# An antibody Fv against Penicillium profilin

Target, Penicillium profilin: MSWQGWVDQTLVGSTKIDKAAIFSAAGDALLATSAGFNVQQGEVQCILRGFEDSIPLYSGGLYVAGEKLMVTKADDQSIFAEKGKEGVCVVRSSQSIVIAHYPETVQPREAASIVGQLANYLTSIGY

Starting Fv: VH: EVQLVESGGGLVQPGRSLRLSCTTSGFTFTFTRDSWFRQAPGKGLEWVGFIQSKEVGGTAEYAAFVKGRFTISRDDSRSIAYLQMTSLKPEDTAVYYCSRNPVFNPIKEYWGQGTLVTVSS VL: DILMTQTPLSLSVTPGQPASISCKSSQSLLRSFDLTELYWYLQKPGQSPQLLIYEASNRASGVPERFSGSGSGTDFTLKIRRVEAEDVGVYYCMQGLQPPLTFGQGTKVEIK

Predicted starting complex, target first:
């Protein structure tokens, strides 16, 4: 399965994620993205720093595709952030960073389930 | 509309074999898991095993009580899953259900109507 | 194998009243990313099982809001806020953490 297949079929095709992108674990390569979801390299570098130290994320928020979101939970493997009732789930696998946006009609836990299951699977097969 | 239809059930003598089929239509996910469950008359649900599509490794897992006697396979080009049962015992008498879900999105899980297997002499 | 224990095994409920079903696992069902591999099913009379709740607390597609799941680790609860006549049937919890996948004994819910 291609990286674009994971974005299109697993994430967006779930109907719970409306925009998604996958970056290399180092954040230096875009592996796949849904149309119009323009996550920038500087945003990914902030995400990577947030995995190492989440305190600035809680105070300064998270920017994804130019939108500022308020961080609700962050640890070394995942960052969750919200803007009103919509939000973003960011999780890492061993070789990738999965960034998924969910619309206001979706519960954060529903989105987190899909993204977390994909990340666990990718790690299990070496990615 | 997604539909799963089991077939192949019936009356069979102990020690014999039977192959159940589960035909799926309308399912659009590529990364899938096909599961078999059973329910003896008047009893609870019991997991028999599952197989995953080749896109997610094609691996199968089985319950201990049927390991070595039952084999699950699938034909992805025809959207059919199979349960090959051998060395059938009276305690295998049950309604057998197939189920299909996307591996990464359990919110959408579909079940067939069940097919009865009766193992009796 | 992970043992799943449901209580009660039978429940008679007046329409419009709440119902609560407990499920306990013999070991934690927690996985990475706070995923909990606990599932609830309803089998209505004469029908195939249908998924109600996935991963302890998420409602499956088309499941009414009166159903809710909660719990973590080893202790889980399914609640029906206001029981309706169509809710009769047998409710099962199941763990999906590791093969063999295992069910609780079932809880039969009836209207009195």
């Amino acid at each position: 399965m291609s990286w674009q297949g994971w974005v299109d079929q697993t994430l967006v095709g779930s109907t719970k994620i409306d925009k998604a992108a996958i970056f290399s674990a180092a954040g230096d390569a875009l592996l796949a993205t849904s149309a119009g979801f323009n996550v920038q390299q500087g945003e990914v570098q902030c995400i990577l720093r947030g995995f190492e130290d989440s305190i600035p994320l809680y105070s300064g928020g998270l920017y994804v595709a130019g939108e500022k979101l308020m961080v609700t939970k962050a640890d070394d493997q995942s960052i969750f952030a919200e803007k009103g009732k919509e939000g973003v789930c960011v999780v890492r696998s061993s070789q990738s960073i999965v960034i998924a946006h969910y619309p206001e009609t979706v519960q954060p836990r529903e989105a987190a389930s899909i993204v977390g299951q994909l990340a666990n699977y990718l790690t299990s097969i070496g990615y | 509309e997604v539909q799963l239809v089991e077939s192949g059930g019936g009356l069979v003598q102990p020690g014999r074999s039977l192959r159940l089929s589960c035909t799926t239509s309308g399912f659009t996910f590529t990364f899938t898991r096909d599961s078999w469950f059973r329910q003896a008359p008047g009893k609870g649900l019991e997991w028999v095993g599952f197989i995953q599509s080749k896109e997610v490794g094609g691996t199968a897992e089985y319950a201990a009580f049927v390991k070595g006697r039952f084999t699950i396979s699938r034909d992805d080009s025809r959207s059919i899953a199979y349960l090959q049962m051998t060395s059938l015992k009276p305690e295998d008498t049950a309604v057998y259900y197939c189920s299909r879900n996307p591996v990464f999105n359990p919110i959408k899980e579909y079940w067939g109507q069940g097919t009865l297997v009766t193992v009796s002499s | 194998d992970i043992l799943m224990t449901q209580t009660p095994l039978s429940l008679s409920v007046t329409p419009g009243q709440p119902a609560s079903i407990s499920c306990k696992s013999s070991q934690s069902l927690l996985r990475s990313f706070d995923l909990t591999e606990l599932y609830w099913y309803l089998q209505k009379p004469g029908q195939s099982p249908q998924l109600l709740i996935y991963e302890a607390s998420n409602r499956a597609s088309g499941v009414p809001e009166r159903f809710s799941g909660s719990g973590s680790g080893t202790d889980f609860t399914l609640k029906i806020r206001r029981v309706e006549a169509e809710d009769v049937g047998v409710y099962y919890c199941m763990q999906g953490l590791q093969p063999p996948l295992t069910f609780g004994q079932g809880t039969k819910v009836e209207i009195k």

Residues were numbered sequentially along each chain, not by an antibody scheme. All structures and binding effects came from computation rather than measurement.

The site lay mostly on two profilin helices, one carrying Trp6, Gln9 and Thr10, the other Arg109 through Tyr121. The heavy chain covered the first helix and reached across to Tyr121. The light chain lay along the second and extended to the strand residues Lys73, Ser78 and Val91. Each trial was compared with the baseline, the best design up to that point.

## Heavy and light contacts around the helices

In trial 1, heavy p.Phe29Ser/p.Val56Gly was predicted to be detrimental to binding. Heavy Phe29 in CDR-H1 had rested on profilin Gly13, and heavy Val56 in CDR-H2 on profilin Tyr121. Both substitutions removed nonpolar surface, and the variant could not be placed reliably on the target. The starting design stayed the baseline.

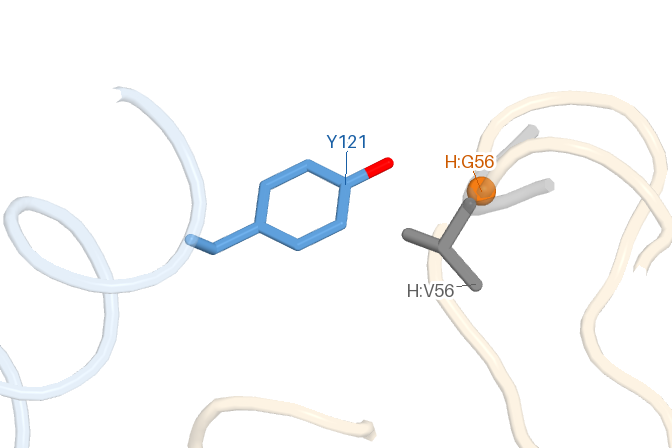
Heavy p.Val56Gly near profilin Tyr121, with the old side chain gray, the new residue orange and the target blue. The close-ups each come from a single predicted structure, whose polar contacts are dashed; the text counts only contacts that most of the models share.

Trial 2 examined light p.Asp34Ile/p.Glu55Lys, and predicted binding was greatly diminished. Light Asp34 in CDR-L1 had formed a salt bridge with profilin Lys73, while light Glu55 in CDR-L2 had hydrogen-bonded to profilin Gln117. Isoleucine could not pair with a charge, and lysine could not accept a hydrogen bond. No dependable pose emerged, and either substitution might have been responsible.

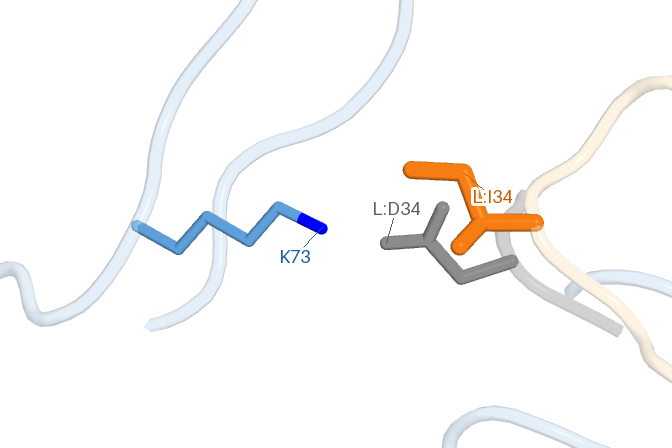
Light p.Asp34Ile beside profilin Lys73, with the variant laid onto the baseline pose.

In trial 3, the binder bearing heavy p.Val56Gly alone was predicted to engage profilin less tightly than the baseline did. Its placement was uncertain, but glycine lacked the side chain that had met profilin Tyr121 and may also have loosened the loop. This substitution could therefore have accounted for the first trial's loss.

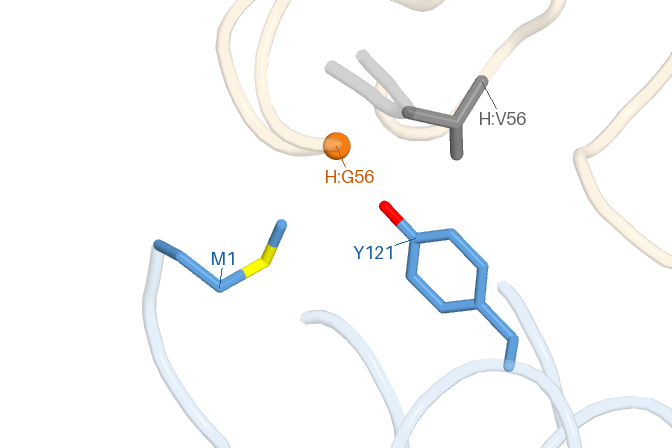
Heavy p.Val56Gly with profilin Met1 and Tyr121.

## The light chain from profilin Arg109 to Asn120

The computed outcome of trial 4, light p.Asn58Arg, was a strongly destabilized complex. Light Asn58 in CDR-L2 had lain against profilin Arg109. A longer, positive side chain there probably brought repulsion or crowding, although no trustworthy pose was available to show it.

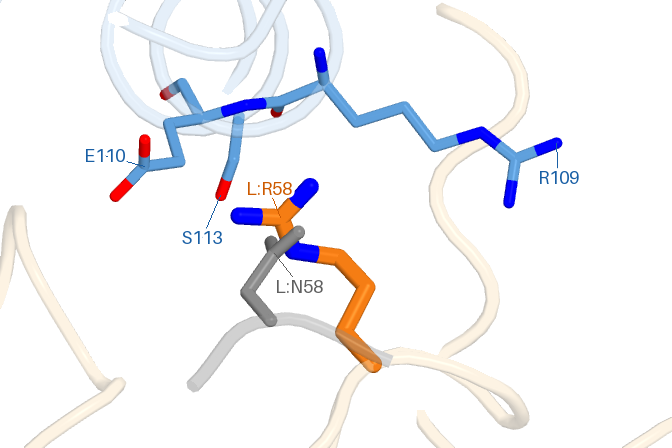
Light p.Asn58Arg with profilin Arg109, Glu110 and Ser113.

Edited by light p.Ser32Glu in trial 5, the Fv was expected to bind much less strongly. Light Ser32 in CDR-L1 had only grazed profilin Asn120, and the variant had no settled pose, so contacts did not explain the size of the loss. A large charged residue may have fitted this part of the loop poorly.

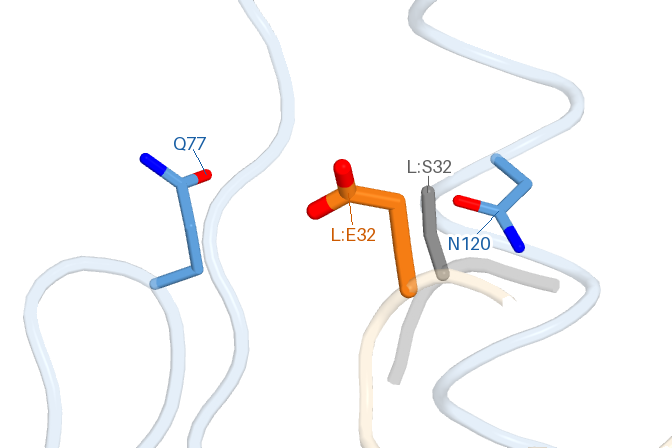
Light p.Ser32Glu with profilin Gln77 and Asn120.

When light p.Phe33Ile went ahead in trial 6, the baseline remained by far the better predicted binder. Light Phe33 had nestled between profilin Gln77, Ser78 and Val91 on one side and the helical Gly116, Ala119 and Asn120 on the other. The isoleucine variant could not be confidently positioned. Hydrophobicity alone was apparently insufficient, perhaps because a short, branched side chain could not span the space as a flat ring did.

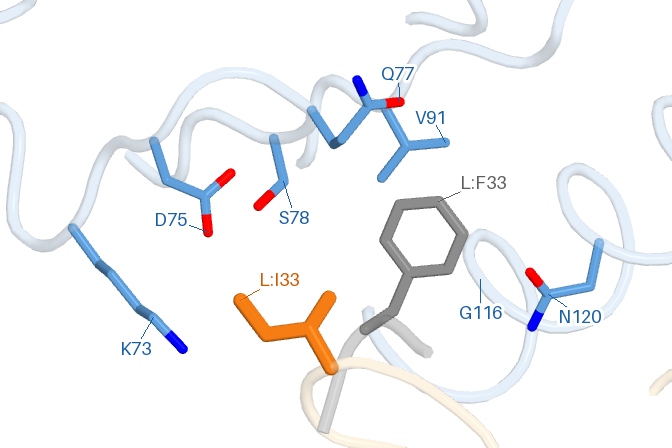
Light p.Phe33Ile laid onto the baseline pose, among profilin residues including Gln77, Ser78, Val91, Gly116 and Asn120.

In trial 7, heavy p.Phe31Tyr/light p.Phe33Trp was highly detrimental to predicted binding. Heavy Phe31 in CDR-H1 had contacted profilin Met1, Trp6 and Gln9, while light Phe33 had filled the space between strand and helix. Both positions stayed aromatic, yet no reliable complex resulted. The added hydroxyl or the larger ring may have been hard to accommodate, but their effects were not separated.

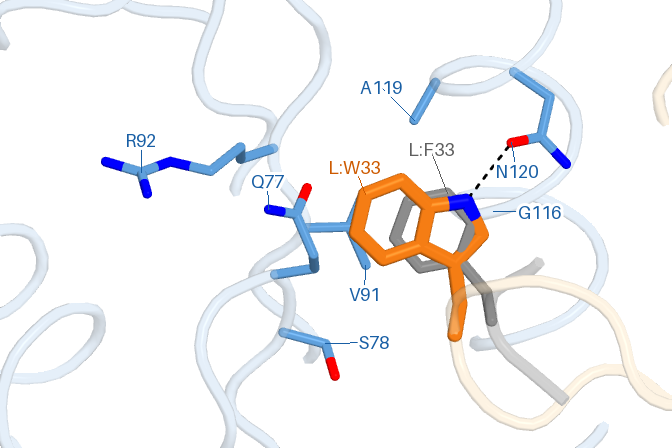
Light p.Phe33Trp among profilin residues including Gln77, Ser78, Val91, Ala119 and Asn120.

Trial 8 examined light p.Arg31Asp, which sharply diminished modelled binding. Light Arg31 in CDR-L1 had made only marginal contact with profilin Asn120, and the variant's pose was unresolved, leaving the cause unclear. Reversing a charge near the acidic light Asp34 might have disturbed the loop.

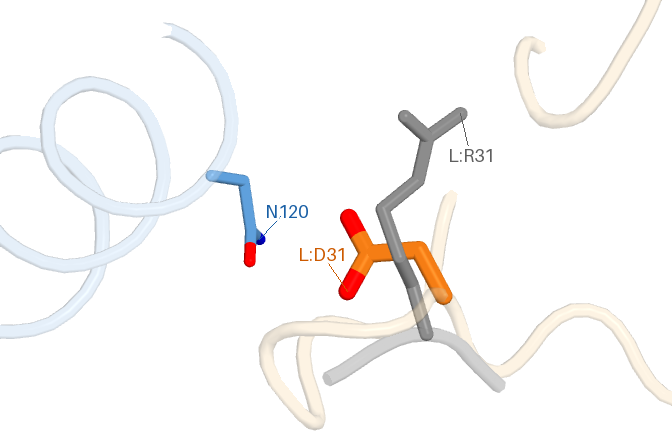
Light p.Arg31Asp near profilin Asn120, superposed on the baseline pose.

## CDR-H3 and CDR-H2 around profilin Trp6 and Tyr121

In trial 9, the binder bearing heavy p.Lys108Phe was predicted to engage profilin far more tightly than the starting design, and it became the baseline. Neither lysine nor phenylalanine at this CDR-H3 position touched the target consistently, but contacts shifted elsewhere. Heavy Gln52 gained a hydrogen bond to profilin Tyr121, and heavy Val103 came to rest against that tyrosine. Heavy Phe104 exchanged its contact with profilin Trp6 for one with Ile114, and light Leu35 lost touch with profilin Ser113. The benefit was probably indirect, with the aromatic residue changing how CDR-H3 was presented.

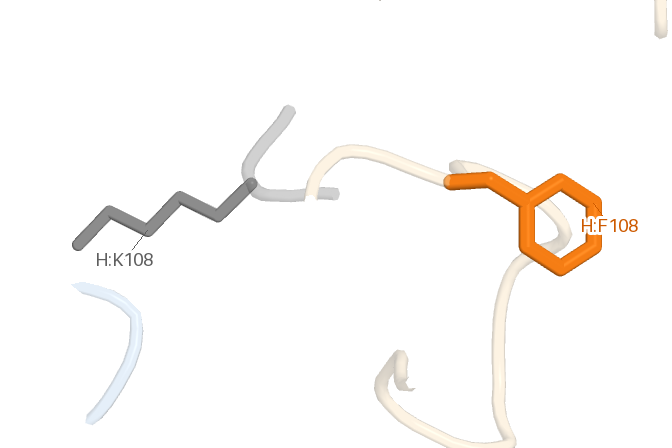
Heavy p.Lys108Phe, with the earlier binder laid onto the variant's pose and no profilin residue close enough to draw.

The computed outcome of trial 10, heavy p.Val56Gly on this new baseline, was a less stable complex. Heavy Val56 had by now settled against profilin Trp6, whereas glycine made a backbone hydrogen bond to profilin Tyr121. That bond apparently did not compensate for the lost nonpolar contact or the added flexibility.

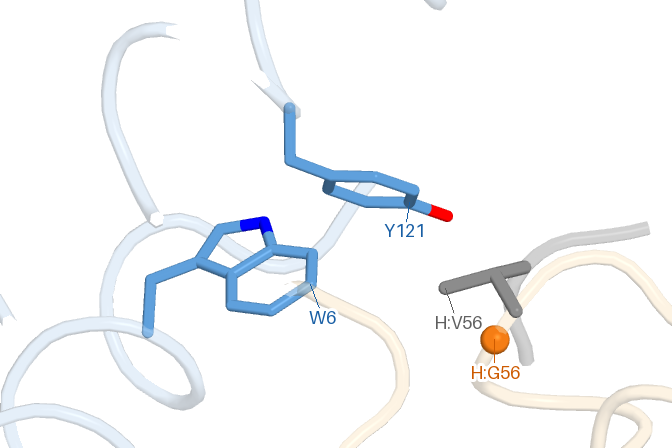
Heavy p.Val56Gly with profilin Trp6 and Tyr121.

## Both chains along the helical face

Edited by light p.Tyr54Phe in trial 11, the Fv was expected to bind less strongly. The framework tyrosine had brushed profilin Glu110 and Ser113, and phenylalanine brushed only Ser113. These contacts were faint, but the result suggested that a hydroxyl suited this polar stretch of helix.

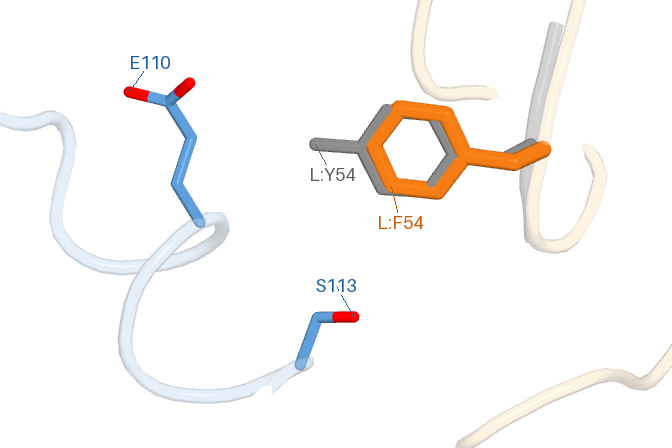
Light p.Tyr54Phe with profilin Glu110 and Ser113.

When light p.Arg31Leu/p.Phe33Ile went ahead in trial 12, the baseline was much the better binder in the prediction. Light Arg31 had leaned on profilin Asn120 in this baseline, and light Phe33 had kept its place between strand and helix. The variant yielded no credible pose. Isoleucine had already been costly alone, so the leucine's effect remained unknown.

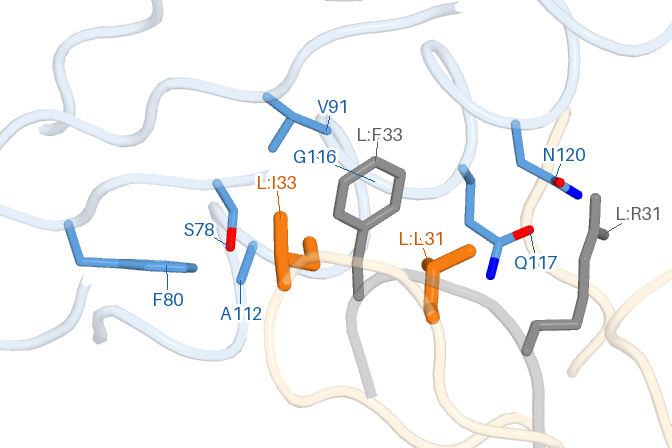
Light p.Arg31Leu/p.Phe33Ile among profilin residues including Ser78, Val91, Gly116 and Asn120.

In trial 13, heavy p.Thr30Val/p.Phe104His was predicted to be severely detrimental. Heavy Thr30 in CDR-H1 had hydrogen-bonded to profilin Gln9. Heavy Phe104 in CDR-H3 had bridged the two profilin helices, touching Thr10, Ile114, Gln117, Leu118 and Tyr121. Valine removed a hydroxyl, and histidine offered a smaller, more polar ring to a largely nonpolar patch. Either could have explained the loss, and the new contacts could not be established.

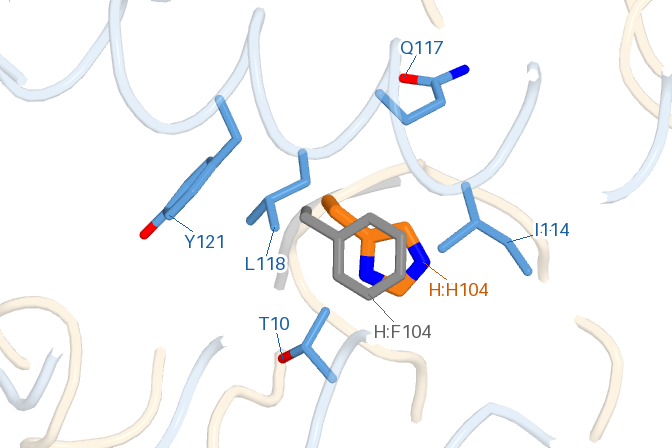
Heavy p.Phe104His laid onto the baseline pose, with profilin Thr10, Ile114, Gln117, Leu118 and Tyr121.

Trial 14 examined light p.Glu37Ser, and computed binding was diminished. Light Glu37 in CDR-L1 had hydrogen-bonded to profilin Gln117, while serine, presumably too short, made no lasting contact. Light Leu35 regained profilin Ser113, but heavy Gln52 lost its bond to profilin Tyr121.

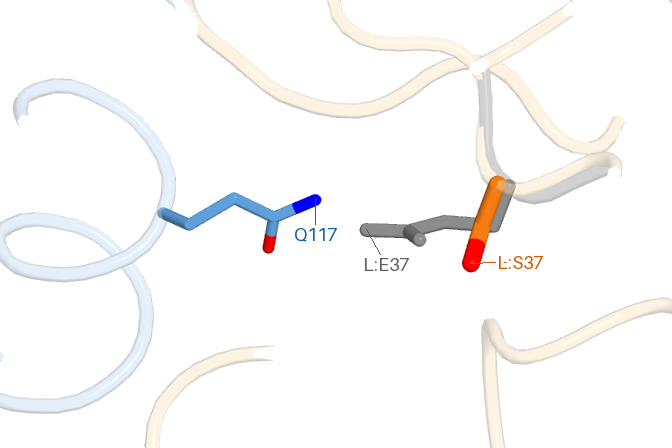
Light p.Glu37Ser with profilin Gln117.

In trial 15, the binder bearing heavy p.Phe29Ser/p.Pro106Phe was predicted to engage profilin more tightly than the baseline, and it was carried forward. Heavy position 29 only skimmed profilin Gln9, before and after. Heavy Pro106 in CDR-H3 had grazed profilin Gln117, whereas phenylalanine had no persistent contact, and the bond from heavy Gln52 to profilin Tyr121 disappeared. The contacts did not explain the gain, and neither substitution could be credited alone.

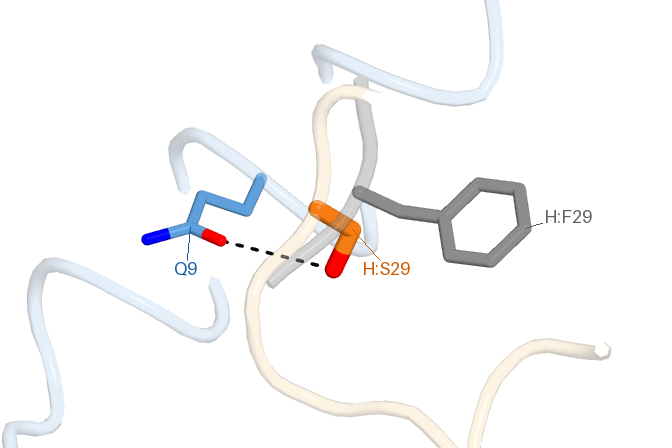
Heavy p.Phe29Ser with profilin Gln9.

## The whole interface

The best design overall carried heavy p.Phe29Ser/p.Pro106Phe/p.Lys108Phe and an unchanged light chain. It was predicted to bind far better than the start, with a confidently modelled interface.

Final Fv: VH: EVQLVESGGGLVQPGRSLRLSCTTSGFTSTFTRDSWFRQAPGKGLEWVGFIQSKEVGGTAEYAAFVKGRFTISRDDSRSIAYLQMTSLKPEDTAVYYCSRNPVFNFIFEYWGQGTLVTVSS VL: DILMTQTPLSLSVTPGQPASISCKSSQSLLRSFDLTELYWYLQKPGQSPQLLIYEASNRASGVPERFSGSGSGTDFTLKIRRVEAEDVGVYYCMQGLQPPLTFGQGTKVEIK

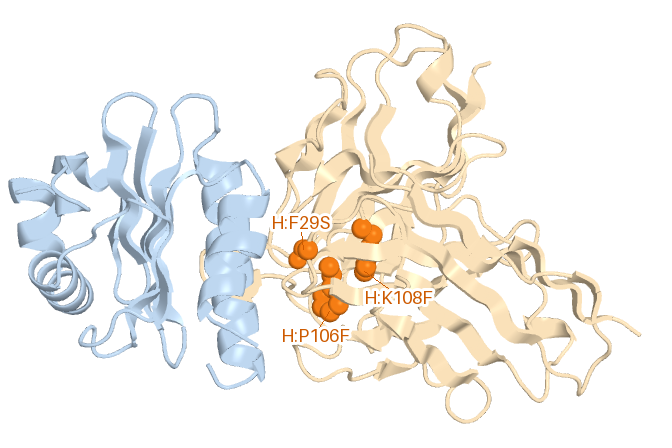
The final complex, with profilin pale blue, the Fv pale orange and the side chains that differ from the start as orange spheres.

The predictions favored two phenylalanine anchors: light Phe33 between profilin's strands and helix, and heavy Phe104 between its helices, although the latter was only altered in a pair. Nonpolar heavy Phe31, Val56 and Val103 covered profilin Trp6. Around these, the favored design kept acidic light Asp34 facing profilin Lys73, light Glu37 and Glu55 bonding to profilin Gln117, and heavy Thr30 bonding to profilin Gln9. It also kept neutral light Asn58 beside profilin Arg109 and the hydroxyl of light Tyr54.

The predictions disfavored glycine at heavy 56, isoleucine at light 33, acidic residues at light 31 or 32, serine at light 37 and arginine at light 58. They favored preserving the direct contacts while changing residues that scarcely met the target, most clearly by placing phenylalanine at heavy 108.